Side-chain substitutions at the interface between a nanobody and PuwD

The target is PuwD, a protein from cyanobacteria of the order Nostocales, and the sequence used here may cover only one of its domains. The site addressed by the nanobody is a mostly helical surface with an adjoining loop, where acidic side chains lie among hydrophobic ones.

The target sequence is: MKAMISEQMVQKLVEPSNKKEIPSITEIQDWLIVHMAEMLDISPDEVDVTMLFAEYGLDSAMTVGMIGELEIWLGYSLDPTLVYDYSSIELLSQHIGSVLAANN

The starting nanobody sequence is: QLQLVESGGGLVQPGGSLRLSCEASGFTVRFNIVGWYRQAPGKQRELVAYIHGGDSTKYADSVKGRFTISRDNAKNTVYLQMNSLRPEDTAIYYCAKIDPGISSGSADYWGKGTPVTVSS

Predicted complex (target, then binder):
Amino acid sequence: MKAMISEQMVQKLVEPSNKKEIPSITEIQDWLIVHMAEMLDISPDEVDVTMLFAEYGLDSAMTVGMIGELEIWLGYSLDPTLVYDYSSIELLSQHIGSVLAANN
Amino acid sequence: QLQLVESGGGLVQPGGSLRLSCEASGFTVRFNIVGWYRQAPGKQRELVAYIHGGDSTKYADSVKGRFTISRDNAKNTVYLQMNSLRPEDTAIYYCAKIDPGISSGSADYWGKGTPVTVSS
């Protein structure tokens, strides 16, 4: 079982020759908050970053769509199965932000 | 260290158009939520529009179909194209960096504002 290959998939985009822009953990978390609020048609201040994605009632198609939009925003490829290992906004943002910071 | 500098306001006749610009420094508009608020004389400041993520946008009902928010990540600048302007759009327009998770009714950082007057 190849459970941990997802971190290696986060690394590969060509960046400009100037200082590389990556978002902070907080910026990733804020993006996820607003995206979740829009998907659920609720106010962003109602989003609990510790609540599991499954507890919000997200189905697989919504979750895959969220990861796809996050990839575009980040400029990095993501394994859509990350949400099963990092199953809340808080966990996912911390993981992605830490991997991006380590690779710069 | 964070700065937001608005420009593009002015006097325009009803039905006219203006394009507001907001140049940001100290943070990257690509990775943040940036928007426009306005405050008419004697009224509370109200959200007009914001942009986040790739091109996700939200508008106040009073401006939908007439105003368009956009951004240029290379210039670190956010724009508000205002068409079909009405006298009730008269206000000082503020660019703002928005914190979605916490703030009770206000953005974290504001520009100085750019006045817009719509009058015959």

Residues are numbered sequentially along each chain, not by an antibody scheme. Every structure and outcome below reflects how a structure prediction model sees the interface, and none comes from an experiment. Each step makes one or more substitutions in the baseline, the best design so far, and is compared with it.

Step 1 introduces T28D and R30N in CDR1. T28 only grazes target E21, while R30 hydrogen bonds through its backbone to target W73 and also bonds to the backbone of W73 and L74. The variant is predicted to bind far worse, and the model cannot place it reliably. Asparagine may be too short to reach the target backbone, and aspartate may be repelled by E21, but the two effects cannot be separated.

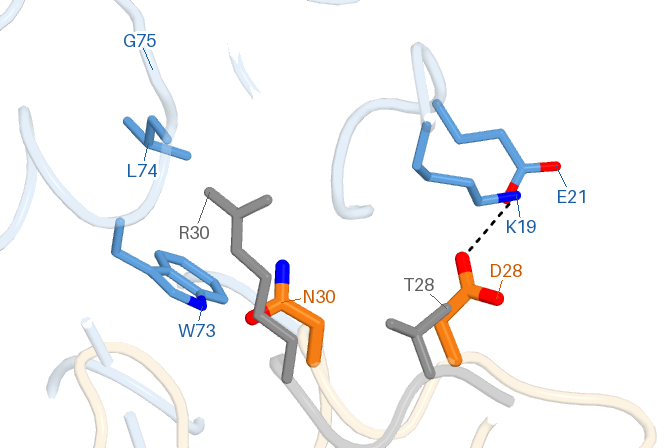
T28D and R30N near target E21, W73 and L74, with old side chains in gray, new ones in orange and target residues in blue. In every panel, a dashed line is a polar contact in that particular model; the description keeps to bonds found in a majority of the models.

Step 2 pairs I33Y in CDR1 with H52N in CDR2. Both original residues rest against target V34, and H52 also hydrogen bonds to target E38. Predicted binding is far weaker, with no dependable arrangement of the complex. Enlarging one side chain while shortening the other plausibly spoils their shared fit around V34.

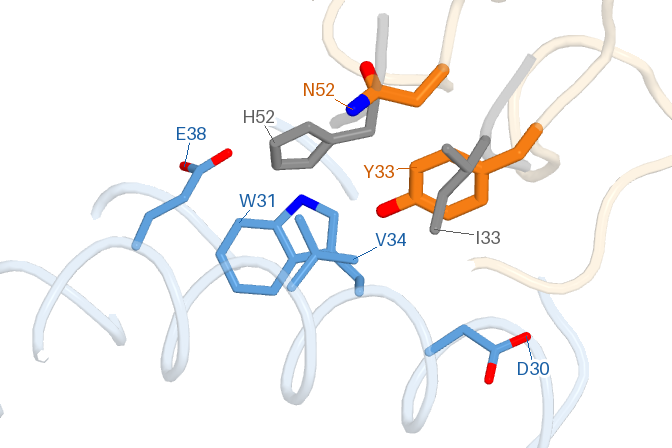
I33Y and H52N with target D30, W31, V34 and E38.

In step 3, P100R replaces a CDR3 proline that lies against target D30, I33 and V34. This design is predicted to bind far worse, and its position on the target is uncertain. Although arginine might seem suited to an acidic surface, a long, charged chain is probably a poor replacement for a compact ring that both covers nonpolar atoms and restrains the loop.

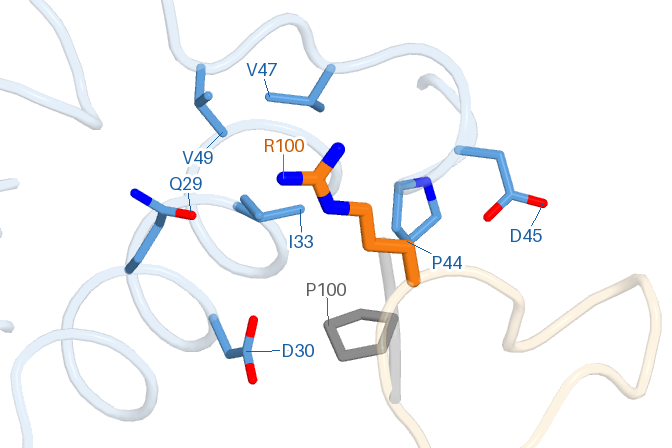
P100R among target Q29, D30, I33, P44 and D45.

Step 4 makes the single substitution H52W, at the histidine that touches target V34 and bonds to E38. The result is much weaker predicted binding. No trustworthy contacts emerge, but the fused rings of tryptophan may fit poorly here or present their hydrogen bond donor at an unsuitable angle for E38.

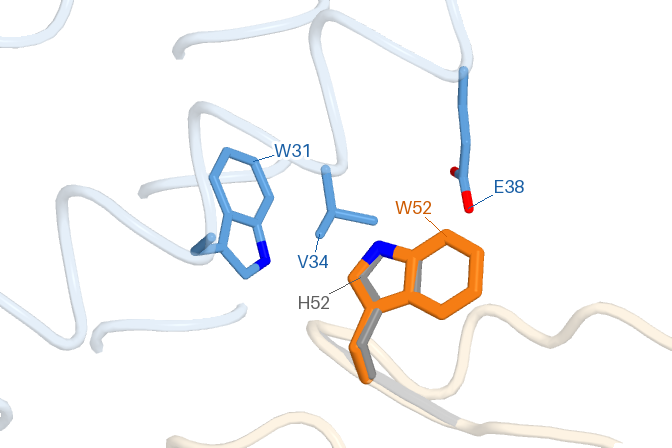
H52W laid onto the baseline's pose, with target W31, V34 and E38.

Step 5, I33A, trims the binder isoleucine that meets target V34. The variant is predicted to bind far worse and has no well-defined placement. A lone methyl group probably cannot reach the valine, which suggests that this small hydrophobic contact, or the support isoleucine gives the surrounding loops, matters considerably.

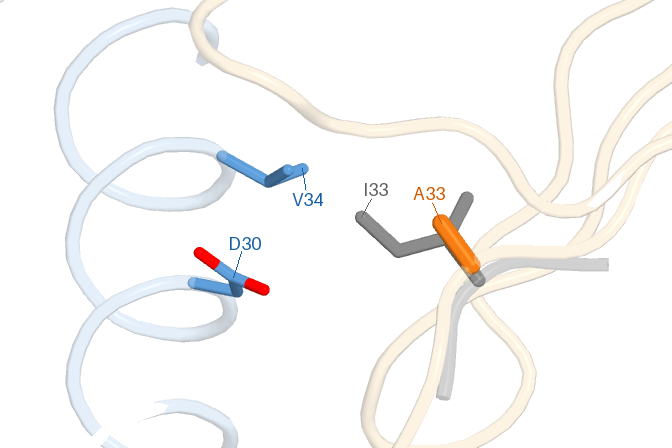
Binder I33A beside target D30 and V34.

In step 6, F31Y adds a hydroxyl to the CDR1 ring that nestles among target E21, I22, P23, E27 and W73. Predicted binding is weaker, and the modelled complex is too uncertain to supply new contacts. One possible reason is the cost of stripping water from a polar group as it enters a partly enclosed space.

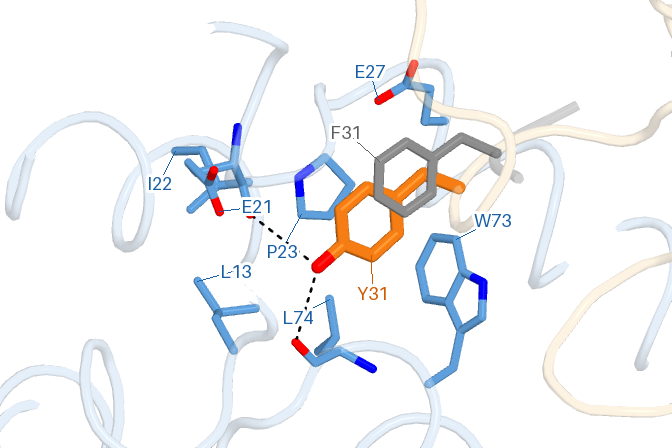
F31Y surrounded by target E21, I22, P23, E27 and W73.

Step 7 tests H52L, again replacing the histidine that spans target V34 and E38. The leucine variant is predicted to bind worse, with no settled orientation. Leucine could in principle preserve a nonpolar contact with V34, but its side chain cannot hydrogen bond to E38, and that may account for the decline.

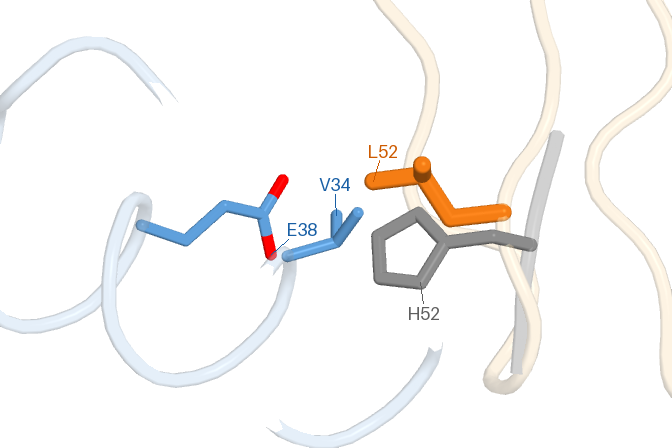
H52L with target V34 and E38.

Step 8 introduces P100K at the proline that covers target D30, I33 and V34. Predicted binding falls sharply, and the model finds no convincing placement. As with arginine, any attraction to D30 seems insufficient to repay the loss of proline's shape and rigidity.

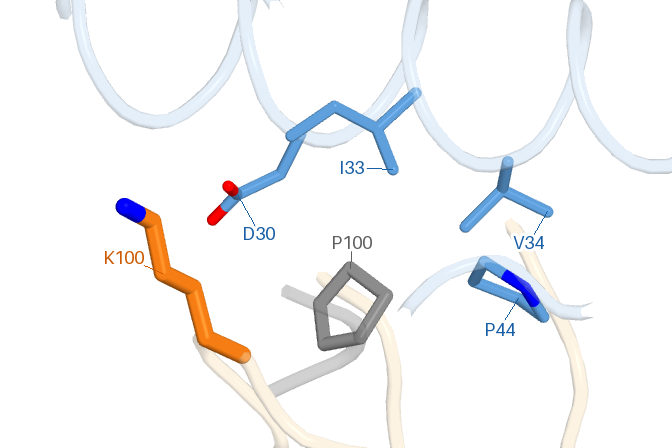
P100K with target D30, I33, V34 and P44.

In step 9, N32Y replaces a CDR1 asparagine that sits against target E27 and hydrogen bonds to it. The design is predicted to bind far worse. Its contacts cannot be assigned with confidence, though tyrosine is probably too long to reproduce the close polar contact of the small amide. The starting sequence is still the baseline.

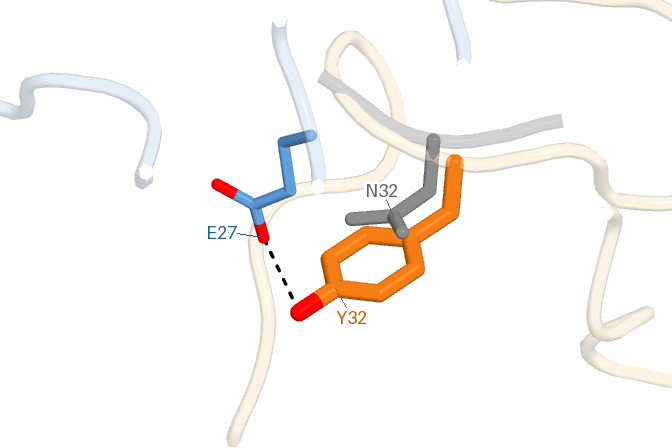
N32Y next to target E27.

Step 10 makes G54L in CDR2, where glycine has only a glancing contact with target W73. Predicted binding is far stronger, and this variant becomes the baseline. L54 lies against target I72 and W73. The likely reason for the gain is that leucine buries a hydrophobic patch that glycine, lacking a side chain, leaves uncovered.

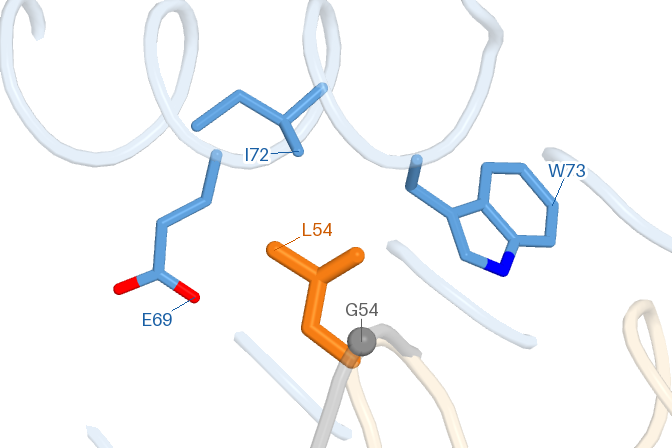
G54L with target E69, I72 and W73.

Step 11 combines S56H in CDR2 with G101R in CDR3. S56 just brushes target E38, and G101 has no consistent contact with the target. The pair is predicted to bind better, and both substitutions are carried forward. H56 hydrogen bonds to target E38 and E69, while R101 bonds to target Q29 and rests along target I33. Binder L54 also comes into contact with E69. Both new side chains appear to reach polar partners beyond the range of the old residues, so neither can be given the credit alone.

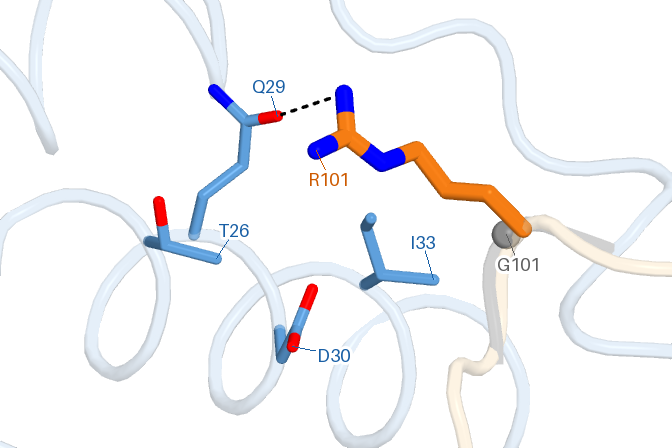
G101R with target T26, Q29, D30 and I33.

Step 12 applies F31Y and H56Y together. F31 occupies its niche among target E21, I22, P23, E27 and W73, and H56 bridges target E38 and E69. The variant is predicted to bind far worse than the baseline. Y31 keeps its neighbors and adds a hydrogen bond to the backbone of E21. Y56 touches and bonds to E69 but loses E38, and binder L54 no longer meets E69. Since F31Y alone is unfavorable in step 6, it may contribute here alongside the broken bridge. An added hydrogen bond in a model does not guarantee a better design.

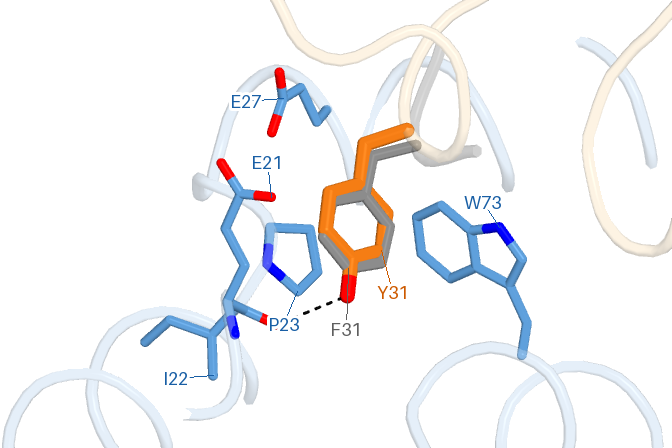
F31Y with target E21, I22, P23, E27 and W73.

In step 13, R30Y replaces the arginine whose backbone bonds to target W73 and whose side chain bonds to that residue's backbone. Predicted binding is stronger, and Y30 joins the baseline. Tyrosine retains these hydrogen bonds and also packs against W73, while binder H56 settles against target E69. The position evidently does not require a positive charge, and the added aromatic contact is a reasonable explanation for the gain.

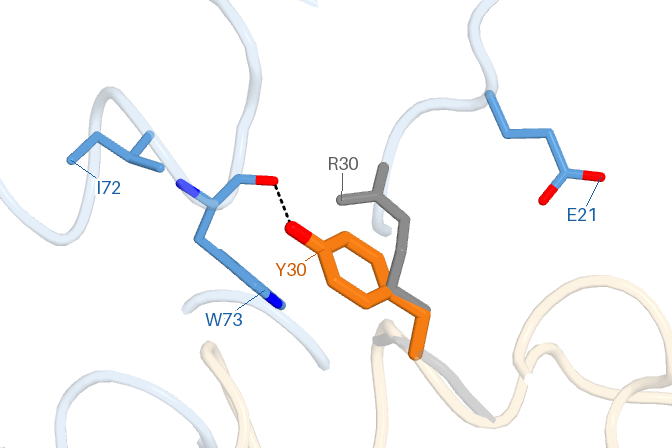
R30Y beside target E21, I72 and W73.

Step 14 couples H52Y with A107G. H52 contacts target V34 and E38, whereas A107 in CDR3 has no lasting contact with the target. Predicted binding is about the same, so the baseline is kept. Y52 maintains the hydrogen bond to E38 and lies against target W31, V34, H35 and E38, and binder Y50 now reaches V34. However, binder H56 loses its bond to E38 and its packing against E69. These gains and losses may cancel, although an effect of A107G cannot be excluded.

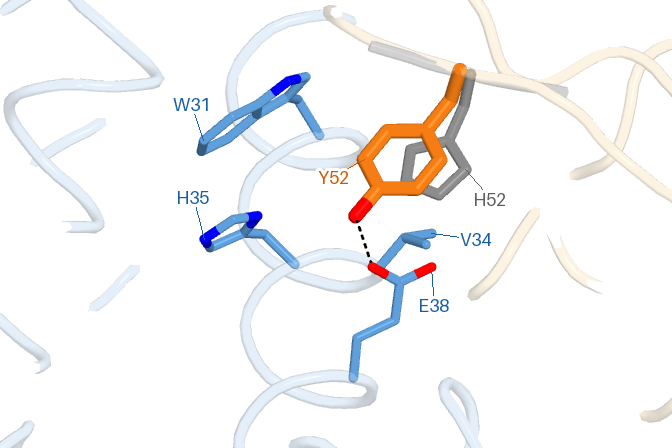
H52Y with target W31, V34, H35 and E38.

Step 15, S104A, removes the hydroxyl from a CDR3 serine that only skims target D45. There is essentially no change in predicted binding, and the substitution is not retained. Alanine stays equally peripheral, and neighboring binder S103 loses its hydrogen bond to D45, suggesting that this bond at the rim contributes little.

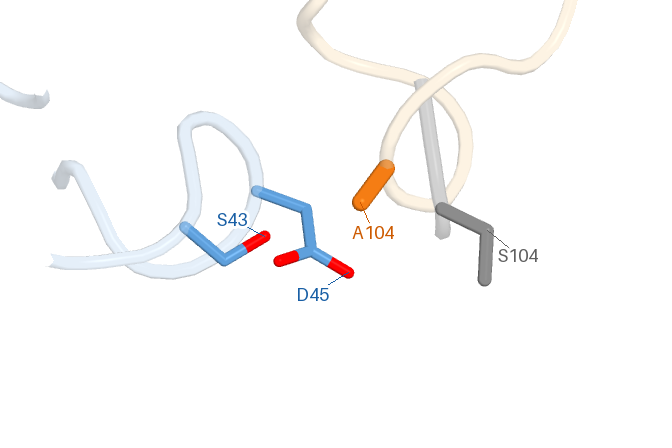
S104A near target S43 and D45.

Step 16 introduces L54I and P100I. In the baseline, L54 contacts target E69, I72 and W73, while P100 covers target D30, I33 and V34 and shares a main-chain hydrogen bond with D45. The double variant is predicted to bind far worse. I54 keeps I72 and W73 but loses E69. I100 keeps proline's packing partners and adds target P44, yet the bond to D45 disappears and binder R101 leaves target I33. A shifted CDR3 or a poorer fit of the differently branched residue at position 54 could each be responsible.

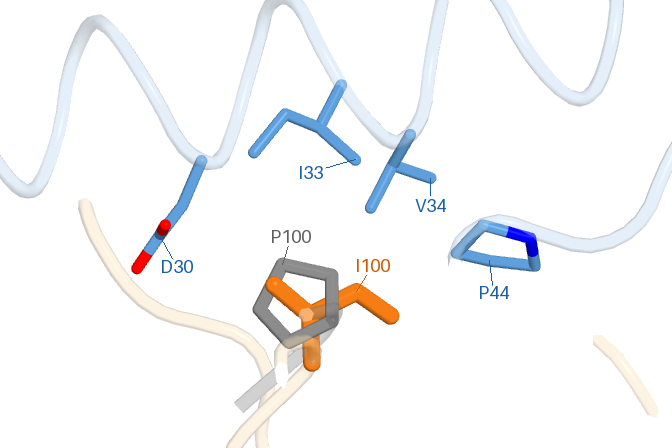
P100I with target D30, I33, V34 and P44.

In step 17, P100E replaces the same proline, with its contacts to target D30, I33, V34 and the D45 backbone. Predicted binding is far weaker, and no reliable complex is obtained. Repulsion from D30 may play a part, but positively charged replacements also fare badly, so loss of the compact, rigid ring is the more general explanation.

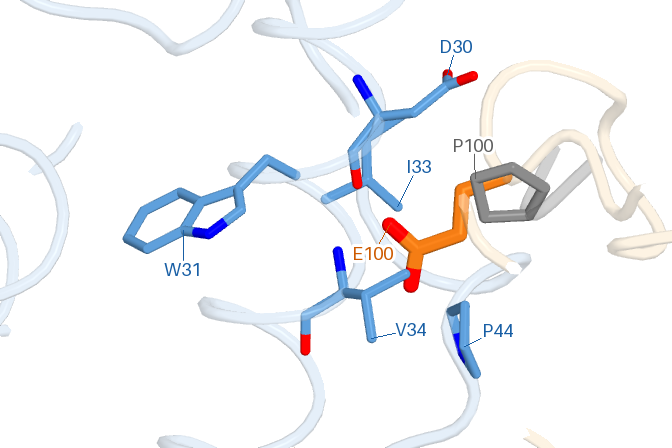
P100E laid onto the baseline's pose, with target D30, W31, I33, V34 and P44.

The best design overall is the baseline reached in step 13, carrying R30Y, G54L, S56H and G101R. It is predicted to bind far better than the start, and its interface is modelled with confidence.

Its sequence is: QLQLVESGGGLVQPGGSLRLSCEASGFTVYFNIVGWYRQAPGKQRELVAYIHGLDHTKYADSVKGRFTISRDNAKNTVYLQMNSLRPEDTAIYYCAKIDPRISSGSADYWGKGTPVTVSS

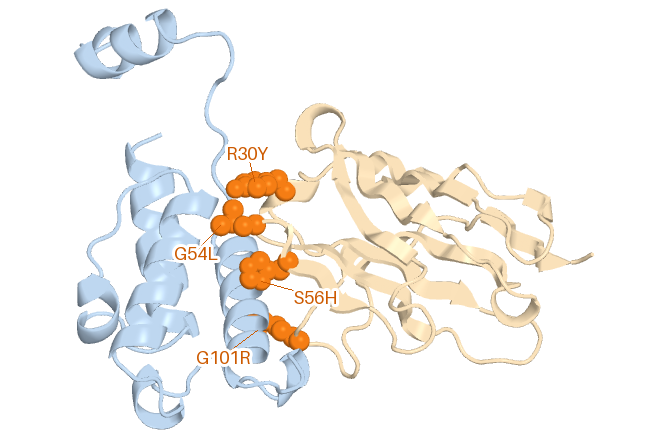
The whole final complex, with the target in pale blue, the binder in pale orange and side chains that differ from the start as orange spheres.

Taken together, the predictions favor a binder that covers the hydrophobic surfaces around target W73 and V34 while hydrogen bonding to the glutamates beside them. Around W73, they favor leucine at binder position 54, the substitution with the clearest gain, along with tyrosine at 30 and phenylalanine at 31. Around target I33 and V34, they favor proline at binder position 100 and a hydrophobic side chain the size of isoleucine at 33.

For the polar contacts, the preferred binder residues are a small amide at 32 for target E27 and a ring at 52 that can both touch V34 and bond to E38, a role that histidine fills and tyrosine may also fill. Histidine at 56, bridging target E38 and E69, and arginine at 101, reaching target Q29, are favored as a pair. Binder positions 104 and 107 appear to matter little in the variants examined. The predictions argue against charged residues at 100, alanine at 33, tyrosine at 31 or 32, and leucine or tryptophan at 52. Acidic as this site is, they reward local fit and well-placed hydrogen bond donors more consistently than added positive charge.